Tuning a minibinder against a leptin-like protein

The target is a leptin-like protein from Syngnathidae, the seahorse and pipefish family.

Target sequence: MDCITLAILVSVSQVWGAVTAAPMSVEVIRMKATVEGKSKQLVARLNKIQVPPGMTLAPPADRLDGLSSVVTLLDGYDKLISDSLNVSQVKAEISWLKSYLGQWKKGRCGEAKANRTSTAGGALQRLQSQQSYVLTVGIEALVRVKDILTRMLQNMEHLDKC

Starting binder, 92 residues: MKKELYELVKKLGRRLTVSPSLFKKFPFLEEAQKELPPPKSPKEAKEFKEKRDKAYEKYKKLPLTEEEKKAFLKFITVYERAAYLWSLLEEQ

A model of the two together, with the target as the first chain:
Amino acid sequence: MDCITLAILVSVSQVWGAVTAAPMSVEVIRMKATVEGKSKQLVARLNKIQVPPGMTLAPPADRLDGLSSVVTLLDGYDKLISDSLNVSQVKAEISWLKSYLGQWKKGRCGEAKANRTSTAGGALQRLQSQQSYVLTVGIEALVRVKDILTRMLQNMEHLDKC
Amino acid sequence: MKKELYELVKKLGRRLTVSPSLFKKFPFLEEAQKELPPPKSPKEAKEFKEKRDKAYEKYKKLPLTEEEKKAFLKFITVYERAAYLWSLLEEQ
């Protein structure tokens, strides 16, 4: 084994590592751009939905604390939006966004590290307990998804954490 | 707390009415209202879920236009929200 061969391998590894690290940063930028675009499209569609005025007495501001909380909230609210509300395109877009972010959570955070306390607990759970009011709960879920996306668009750094 | 919630629910419930113009434009809703009347008490809110499901299944099967489907959804949603508000009083 000669020192020149070892030095070449180390140099190639460093160049390869730097290139690999740059695609990692590029992939995060691309993920955020994709999420931003899809979220803006979905918010615009939610703004066009003409539903009766909300009757939520004290709508909570769901806490956004990383990928895990965003995925949990989108998944929970998506499941509350009944097909009877006839908003299939909105549900498809929510589901797509949830799945896309879920894949990013799995890849960046690992399943074991995603054990963090769910910040979606109280407000989502309280709405789920009223699930028998299918239309009312579904409309409230739509309002909360819009709020979540709007706040995420204002601070995309929420997606940097798990 | 219960008293303040009751007054708030009453106030919001008055705003949860189906417009008379909707009934003019979509007369079939007059018959639908006989089958699914607006809930006016916590007891009627309890009964609302079964009536809602029955009405939905009936009207889902009818050959309604897209505008009629939207009108029916608006009609049934307003009354379900009223039922939900009334149910909050019972949980207190």
């Amino acid at each position: 084994m000669d020192c020149i061969t070892l030095a070449i391998l180390v140099s190639v590894s460093q160049v390869w590592g730097a290139v690999t690290a740059a695609p990692m940063s590029v992939e995060v930028i691309r993920m955020k751009a994709t999420v931003e675009g899809k979220s803006k499209q979905l918010v615009a569609r939610l703004n066009k939905i003409q539903v009766p005025p909300g009757m939520t007495l004290a709508p909570p501001a769901d806490r956004l604390d990383g990928l895990s909380s965003v995925v949990t909230l989108l998944d929970g609210y998506d499941k509350l939006i009944s097909d009877s509300l006839n908003v299939s395109q909105v549900k498809a877009e929510i589901s797509w966004l949830k799945s896309y972010l879920g894949q990013w959570k799995k890849g960046r955070c690992g399943e074991a590290k995603a054990n963090r306390t769910s910040t979606a607990g109280g407000a989502l759970q309280r709405l789920q307990s009223q699930q028998s009011y299918v239309l009312t709960v579904g409309i409230e879920a739509l309002v909360r998804v819009k709020d979540i996306l709007t706040r995420m668009l204002q601070n995309m750094e929420h997606l940097d954490k798990c | 707390m219960k008293k303040e919630l009751y007054e708030l629910v009453k106030k919001l419930g008055r705003r949860l009415t189906v417009s008379p113009s909707l009934f003019k434009k979509f007369p079939f809703l007059e018959e639908a209202q006989k089958e699914l009347p607006p809930p006016k008490s916590p007891k009627e809110a309890k009964e609302f879920k079964e009536k809602r499901d029955k009405a939905y299944e009936k009207y889902k099967k009818l050959p309604l236009t897209e505008e009629e489907k939207k009108a029916f959804l608006k009609f049934i949603t307003v009354y379900e929200r009223a039922a939900y508000l009334w149910s909050l009083l019972e949980e207190q």

The target's site includes a loop from Gln50 to Thr56, helical Ser84 and Leu85, and a loop-and-helix region from Arg126 to Ile139. Nothing here is measured: structures and binding effects alike are computed predictions. Each step mutates the binder in the best design so far and is compared with that design.

1. Q: What do L12I in helix 1 and Y84L in helix 5 do?
A: The pair scores below the start, with no reliable placement on the target. Binder Leu12 only grazes target Leu57, whereas Tyr84 lies against target Gln130, Tyr133 and Thr136. Losing that broad ring is the likelier cost.

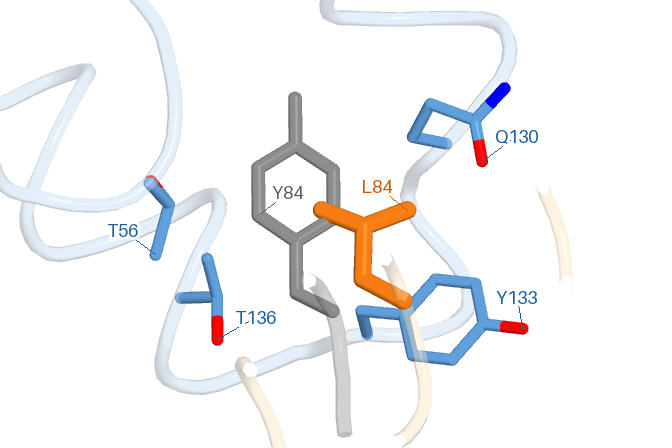
Y84L near target Gln130, Tyr133 and Thr136, with the old side chain gray, the new one orange and target residues blue. Only one of the repeated predictions is pictured each time, with dashes for its possible hydrogen bonds; the text counts only contacts that most of the models share.

2. Q: How about L16Y, E80F and R81Y?
A: They score far below the start, and the binding position becomes uncertain. Originally, binder Leu16 and Arg81 touch target Met55, while Glu80 hydrogen-bonds to the backbone of target Val134, Leu135 and Thr136, and to Thr136's side chain. Phenylalanine cannot make those bonds.

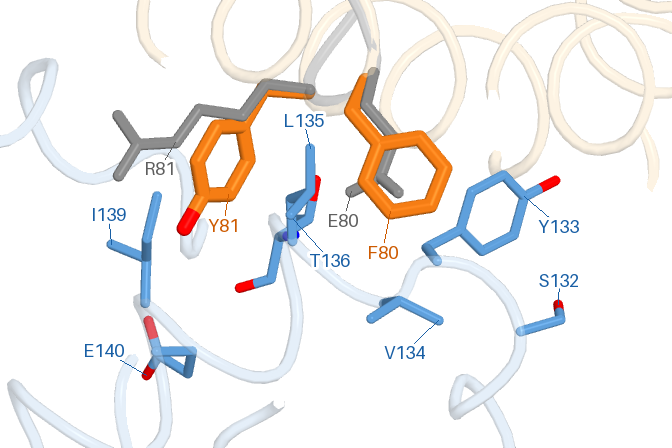
R81Y and E80F, laid onto the earlier pose, near target Ser132 to Thr136.

3. Q: What happens with L5F, L8H and E80Q?
A: This variant also scores far below, with no dependable pose. In the start, binder Leu8 meets target Leu57 and Leu5 brushes it. Glutamine keeps Glu80's shape but lacks its charge, which may matter against backbone NH groups.

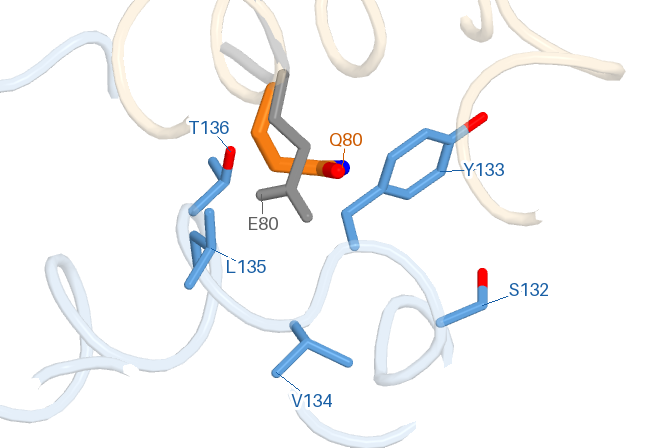
E80Q, laid onto the earlier pose, beside target Ser132 to Thr136.

4. Q: And L5Y, T77D and R81Y?
A: The score falls far below the start, and docking is uncertain. Binder Thr77 sits against target Pro52 and Ile139, plausibly too greasy a spot for aspartate. Tyrosine also cannot copy Arg81's reach and polarity, used to bond with target Pro53's backbone.

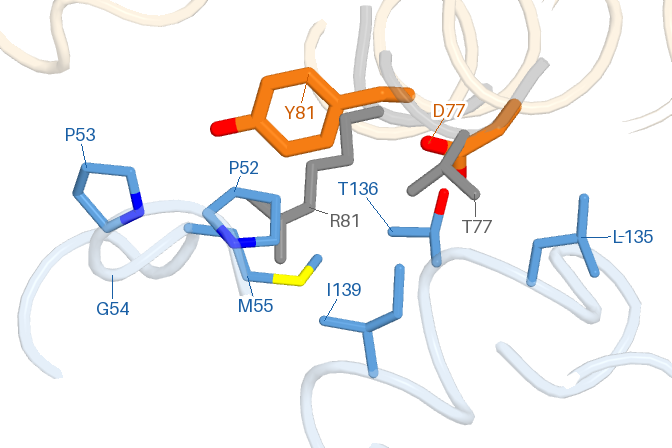
R81Y and T77D near target Pro52, Pro53, Met55 and Ile139.

5. Q: What does T77I do alone?
A: It scores about level and is not kept. Binder residue 77 still touches target Ile139 but trades Pro52 for Leu135, apparently an even exchange.

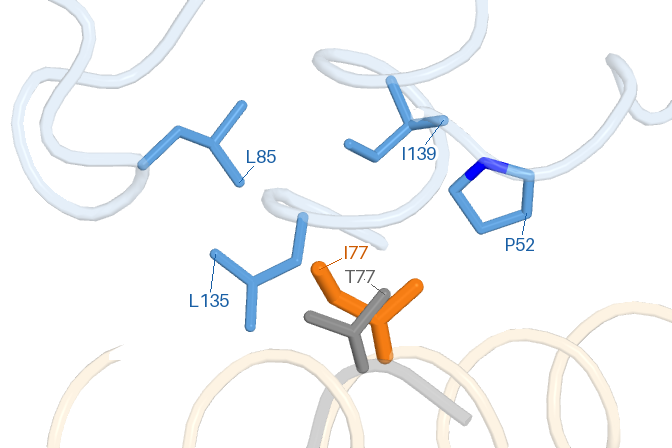
T77I among target Pro52, Leu85, Leu135 and Ile139.

6. Q: How do R52Y in helix 4 and E80S fare?
A: They score far below the start, without a trustworthy pose. The change removes binder Arg52, which bonds to target Ser132's backbone, and serine is probably too short to replace Glu80's network.

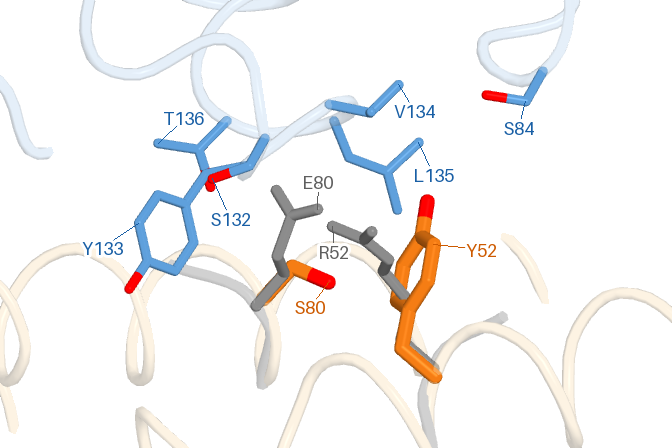
E80S and R52Y, laid onto the earlier pose, near target Ser132 to Thr136.

7. Q: What about L8E, Y56W and R81H?
A: Together they score above the start and become the best design so far. Binder Glu8 still touches target Leu57, and Trp56 still meets Ser84. His81 keeps target Met55 and Thr136 but loses the bond to Pro53. These contacts do not explain the gain.

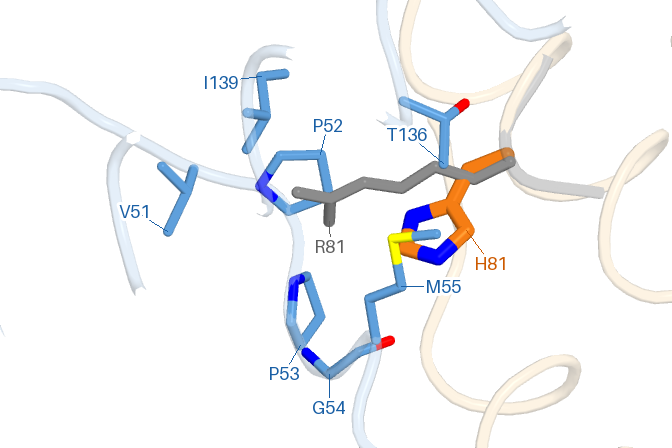
R81H near target Pro53, Met55 and Thr136.

8. Q: What comes of G13L with T77I?
A: The pair scores above the best design so far and is kept. Binder residue 77 goes from touching target Leu135 to nestling among Pro52, Met55, Leu135 and Ile139. Leu13 makes no lasting target contact but may steady helix 1 better than glycine. Since T77I was neutral in step 5, the credit cannot be assigned.

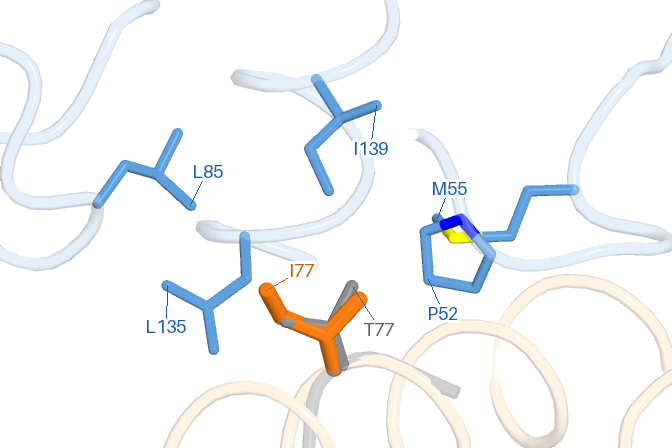
T77I with target Pro52, Met55, Leu135 and Ile139.

9. Q: How does the binder take I77V, E80R and L88F?
A: It scores far below the best design so far and adopts a different pose. Binder positions 77 and 80 lose their steady contacts, perhaps because arginine reverses Glu80's charge. Residue 88, formerly skimming target Leu57, now meets Ile49, Val87, Leu135 and Ile139 and forms a backbone bond with Asn86, evidently without compensating.

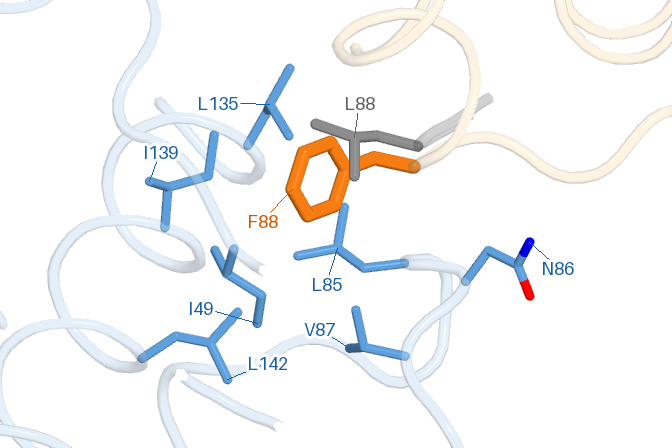
L88F near target Ile49, Asn86, Val87, Leu135 and Ile139, with the old binder laid onto the new pose.

10. Q: What do I76V, E80Q and S87E bring?
A: A score far below the best design so far, and no reliable pose. Beforehand, binder Ile76 touches target Leu135 and Ser87 touches Tyr133. Either change could hurt, but E80Q, shared with step 3, is the main suspect.

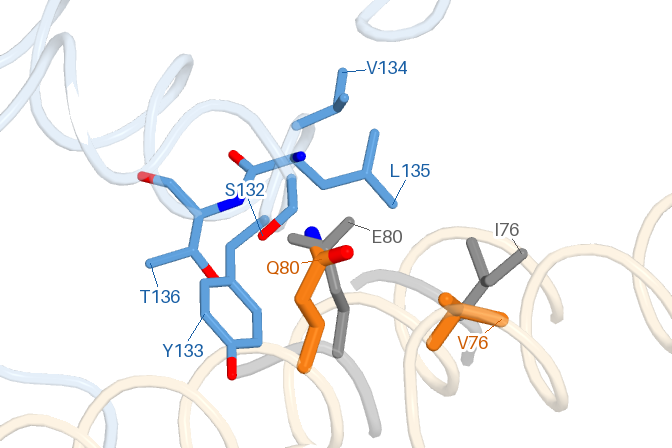
E80Q and I76V near target Ser132 to Thr136.

11. Q: What does K74W in helix 5 do?
A: It scores above the best design so far and is carried forward. Binder Lys74 has no steady partner, whereas tryptophan lies along target Gln50, Val51 and Pro52, probably burying loop surface under its flat ring. Nearby, binder Ile77 trades target Met55 for Leu85, and Val78 leaves Pro52.

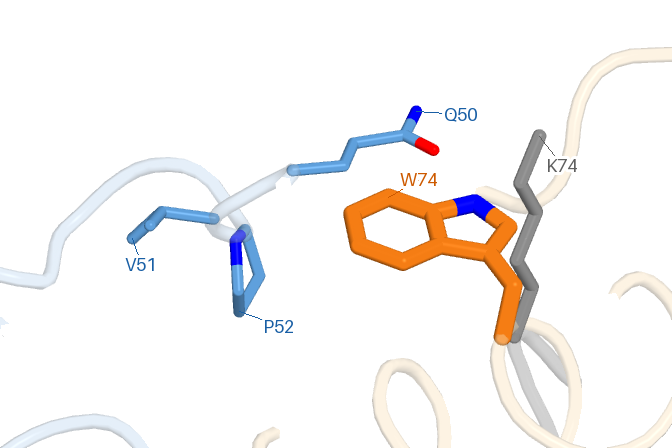
K74W beside target Gln50, Val51 and Pro52.

12. Q: And R52F by itself?
A: The score is essentially unchanged, and the mutation is set aside. Binder residue 52 exchanges its hydrogen bond to target Ser132 for contact with Leu135, while binder Ile76 loses Leu135. Gains and losses seem to cancel.

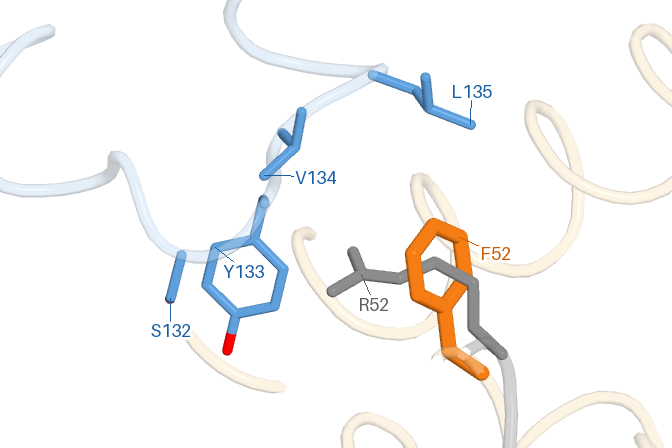
R52F near target Ser132 and Leu135.

13. Q: What follows from L12S, L73H and E80D?
A: They score far below the best design so far, leaving the placement unresolved. The leucines being replaced, binder 12 and 73, touch target Gly54 and Leu85 respectively. Histidine may suit Leu85 poorly, and aspartate keeps Glu80's charge but may not reach its partners.

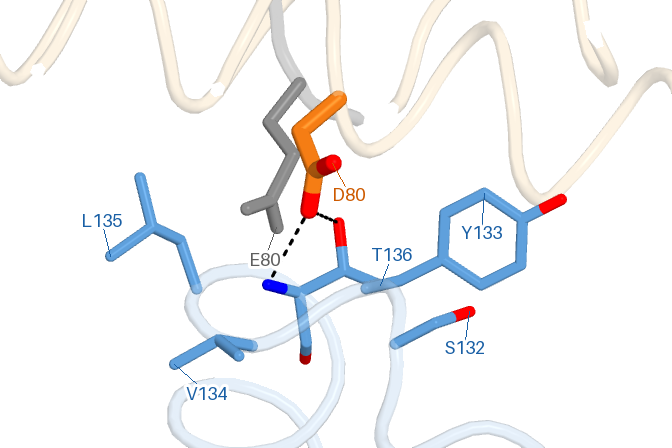
E80D beside target Ser132 to Thr136.

14. Q: How about R15L and W74N?
A: This pair scores below the best design so far. Binder residue 15 loosens its contact with target Pro53, and Asn74 merely brushes Pro52 where tryptophan covers Gln50 to Pro52. That fits step 11, although R15L may contribute.

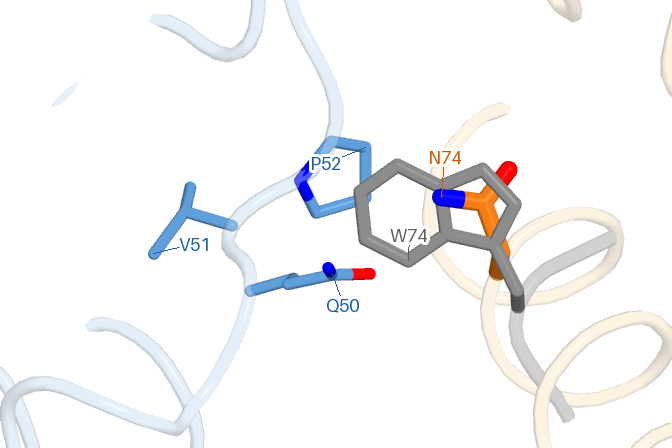
W74N beside target Gln50, Val51 and Pro52.

15. Q: What does A55V in helix 4 do?
A: It scores about the same and is not kept. Neither side chain makes lasting contact with the target.

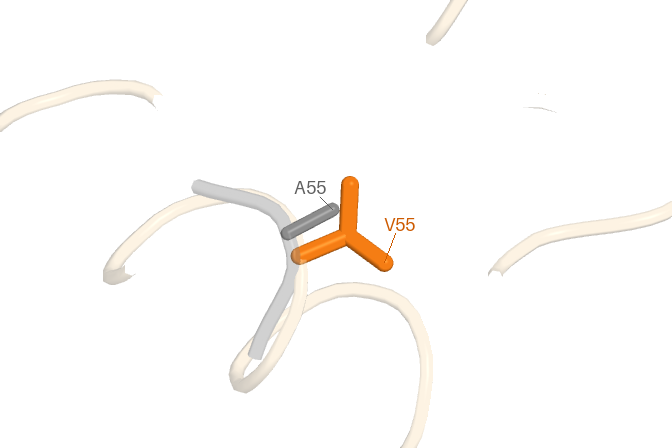
A55V, with no target residue close enough to draw.

16. Q: What about L12S, R52F and I76M?
A: The trio scores above the best design so far and is kept. Binder Phe52 again meets target Leu135, which Met76 only grazes, and Ser12 eases off Gly54. Binder Lys49 now bonds to target Ser132's backbone in place of Arg52. R52F alone was neutral, so its companions probably matter, but their roles are not separated.

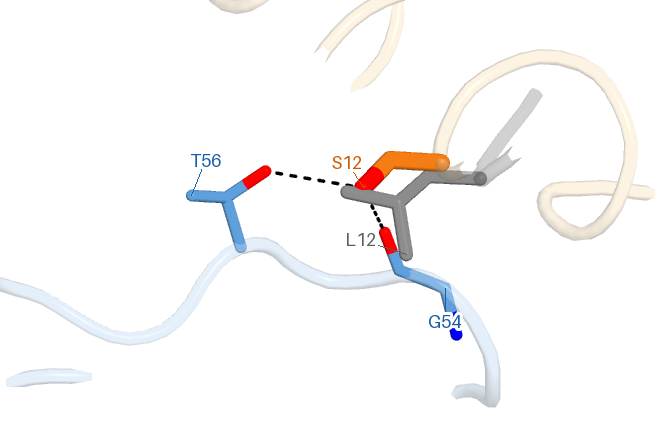
L12S near target Gly54 and Thr56.

The design from step 16 is the overall best, scoring far above the start with a confidently predicted interface. It carries L8E, L12S, G13L, R52F, Y56W, K74W, I76M, T77I and R81H.

Final sequence: MKKELYEEVKKSLRRLTVSPSLFKKFPFLEEAQKELPPPKSPKEAKEFKEKFDKAWEKYKKLPLTEEEKKAFLWFMIVYEHAAYLWSLLEEQ

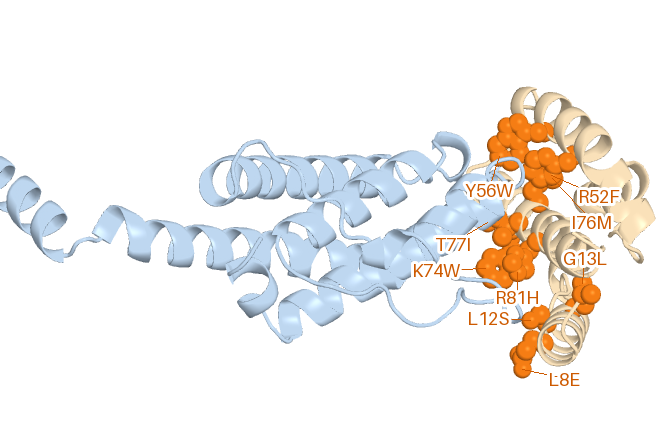
The final complex, with the target pale blue, the binder pale orange and side chains that differ from the start as orange spheres.

So what does this target want? The predictions favor an interface carried by binder helix 5, with Glu80 bonding to target Val134 through Thr136. Every variant replacing that glutamate scores far lower, though each has other mutations too.

Around it, they favor tryptophan at binder 74 against the target's Gln50 to Pro52 loop, the only gain isolated to one mutation. Hydrophobic binder residues Phe52, Trp56, Leu73 and Ile77 surround target Leu135. Binder His81 and Tyr84 pair rings with hydrogen bonds, to target Thr136 and Arg126 respectively.

The predictions argue against replacing Glu80, even with glutamine or aspartate. More tentatively, since these changes come in combinations, they disfavor shrinking Trp74 or Tyr84, aspartate at 77 and tyrosine at 81.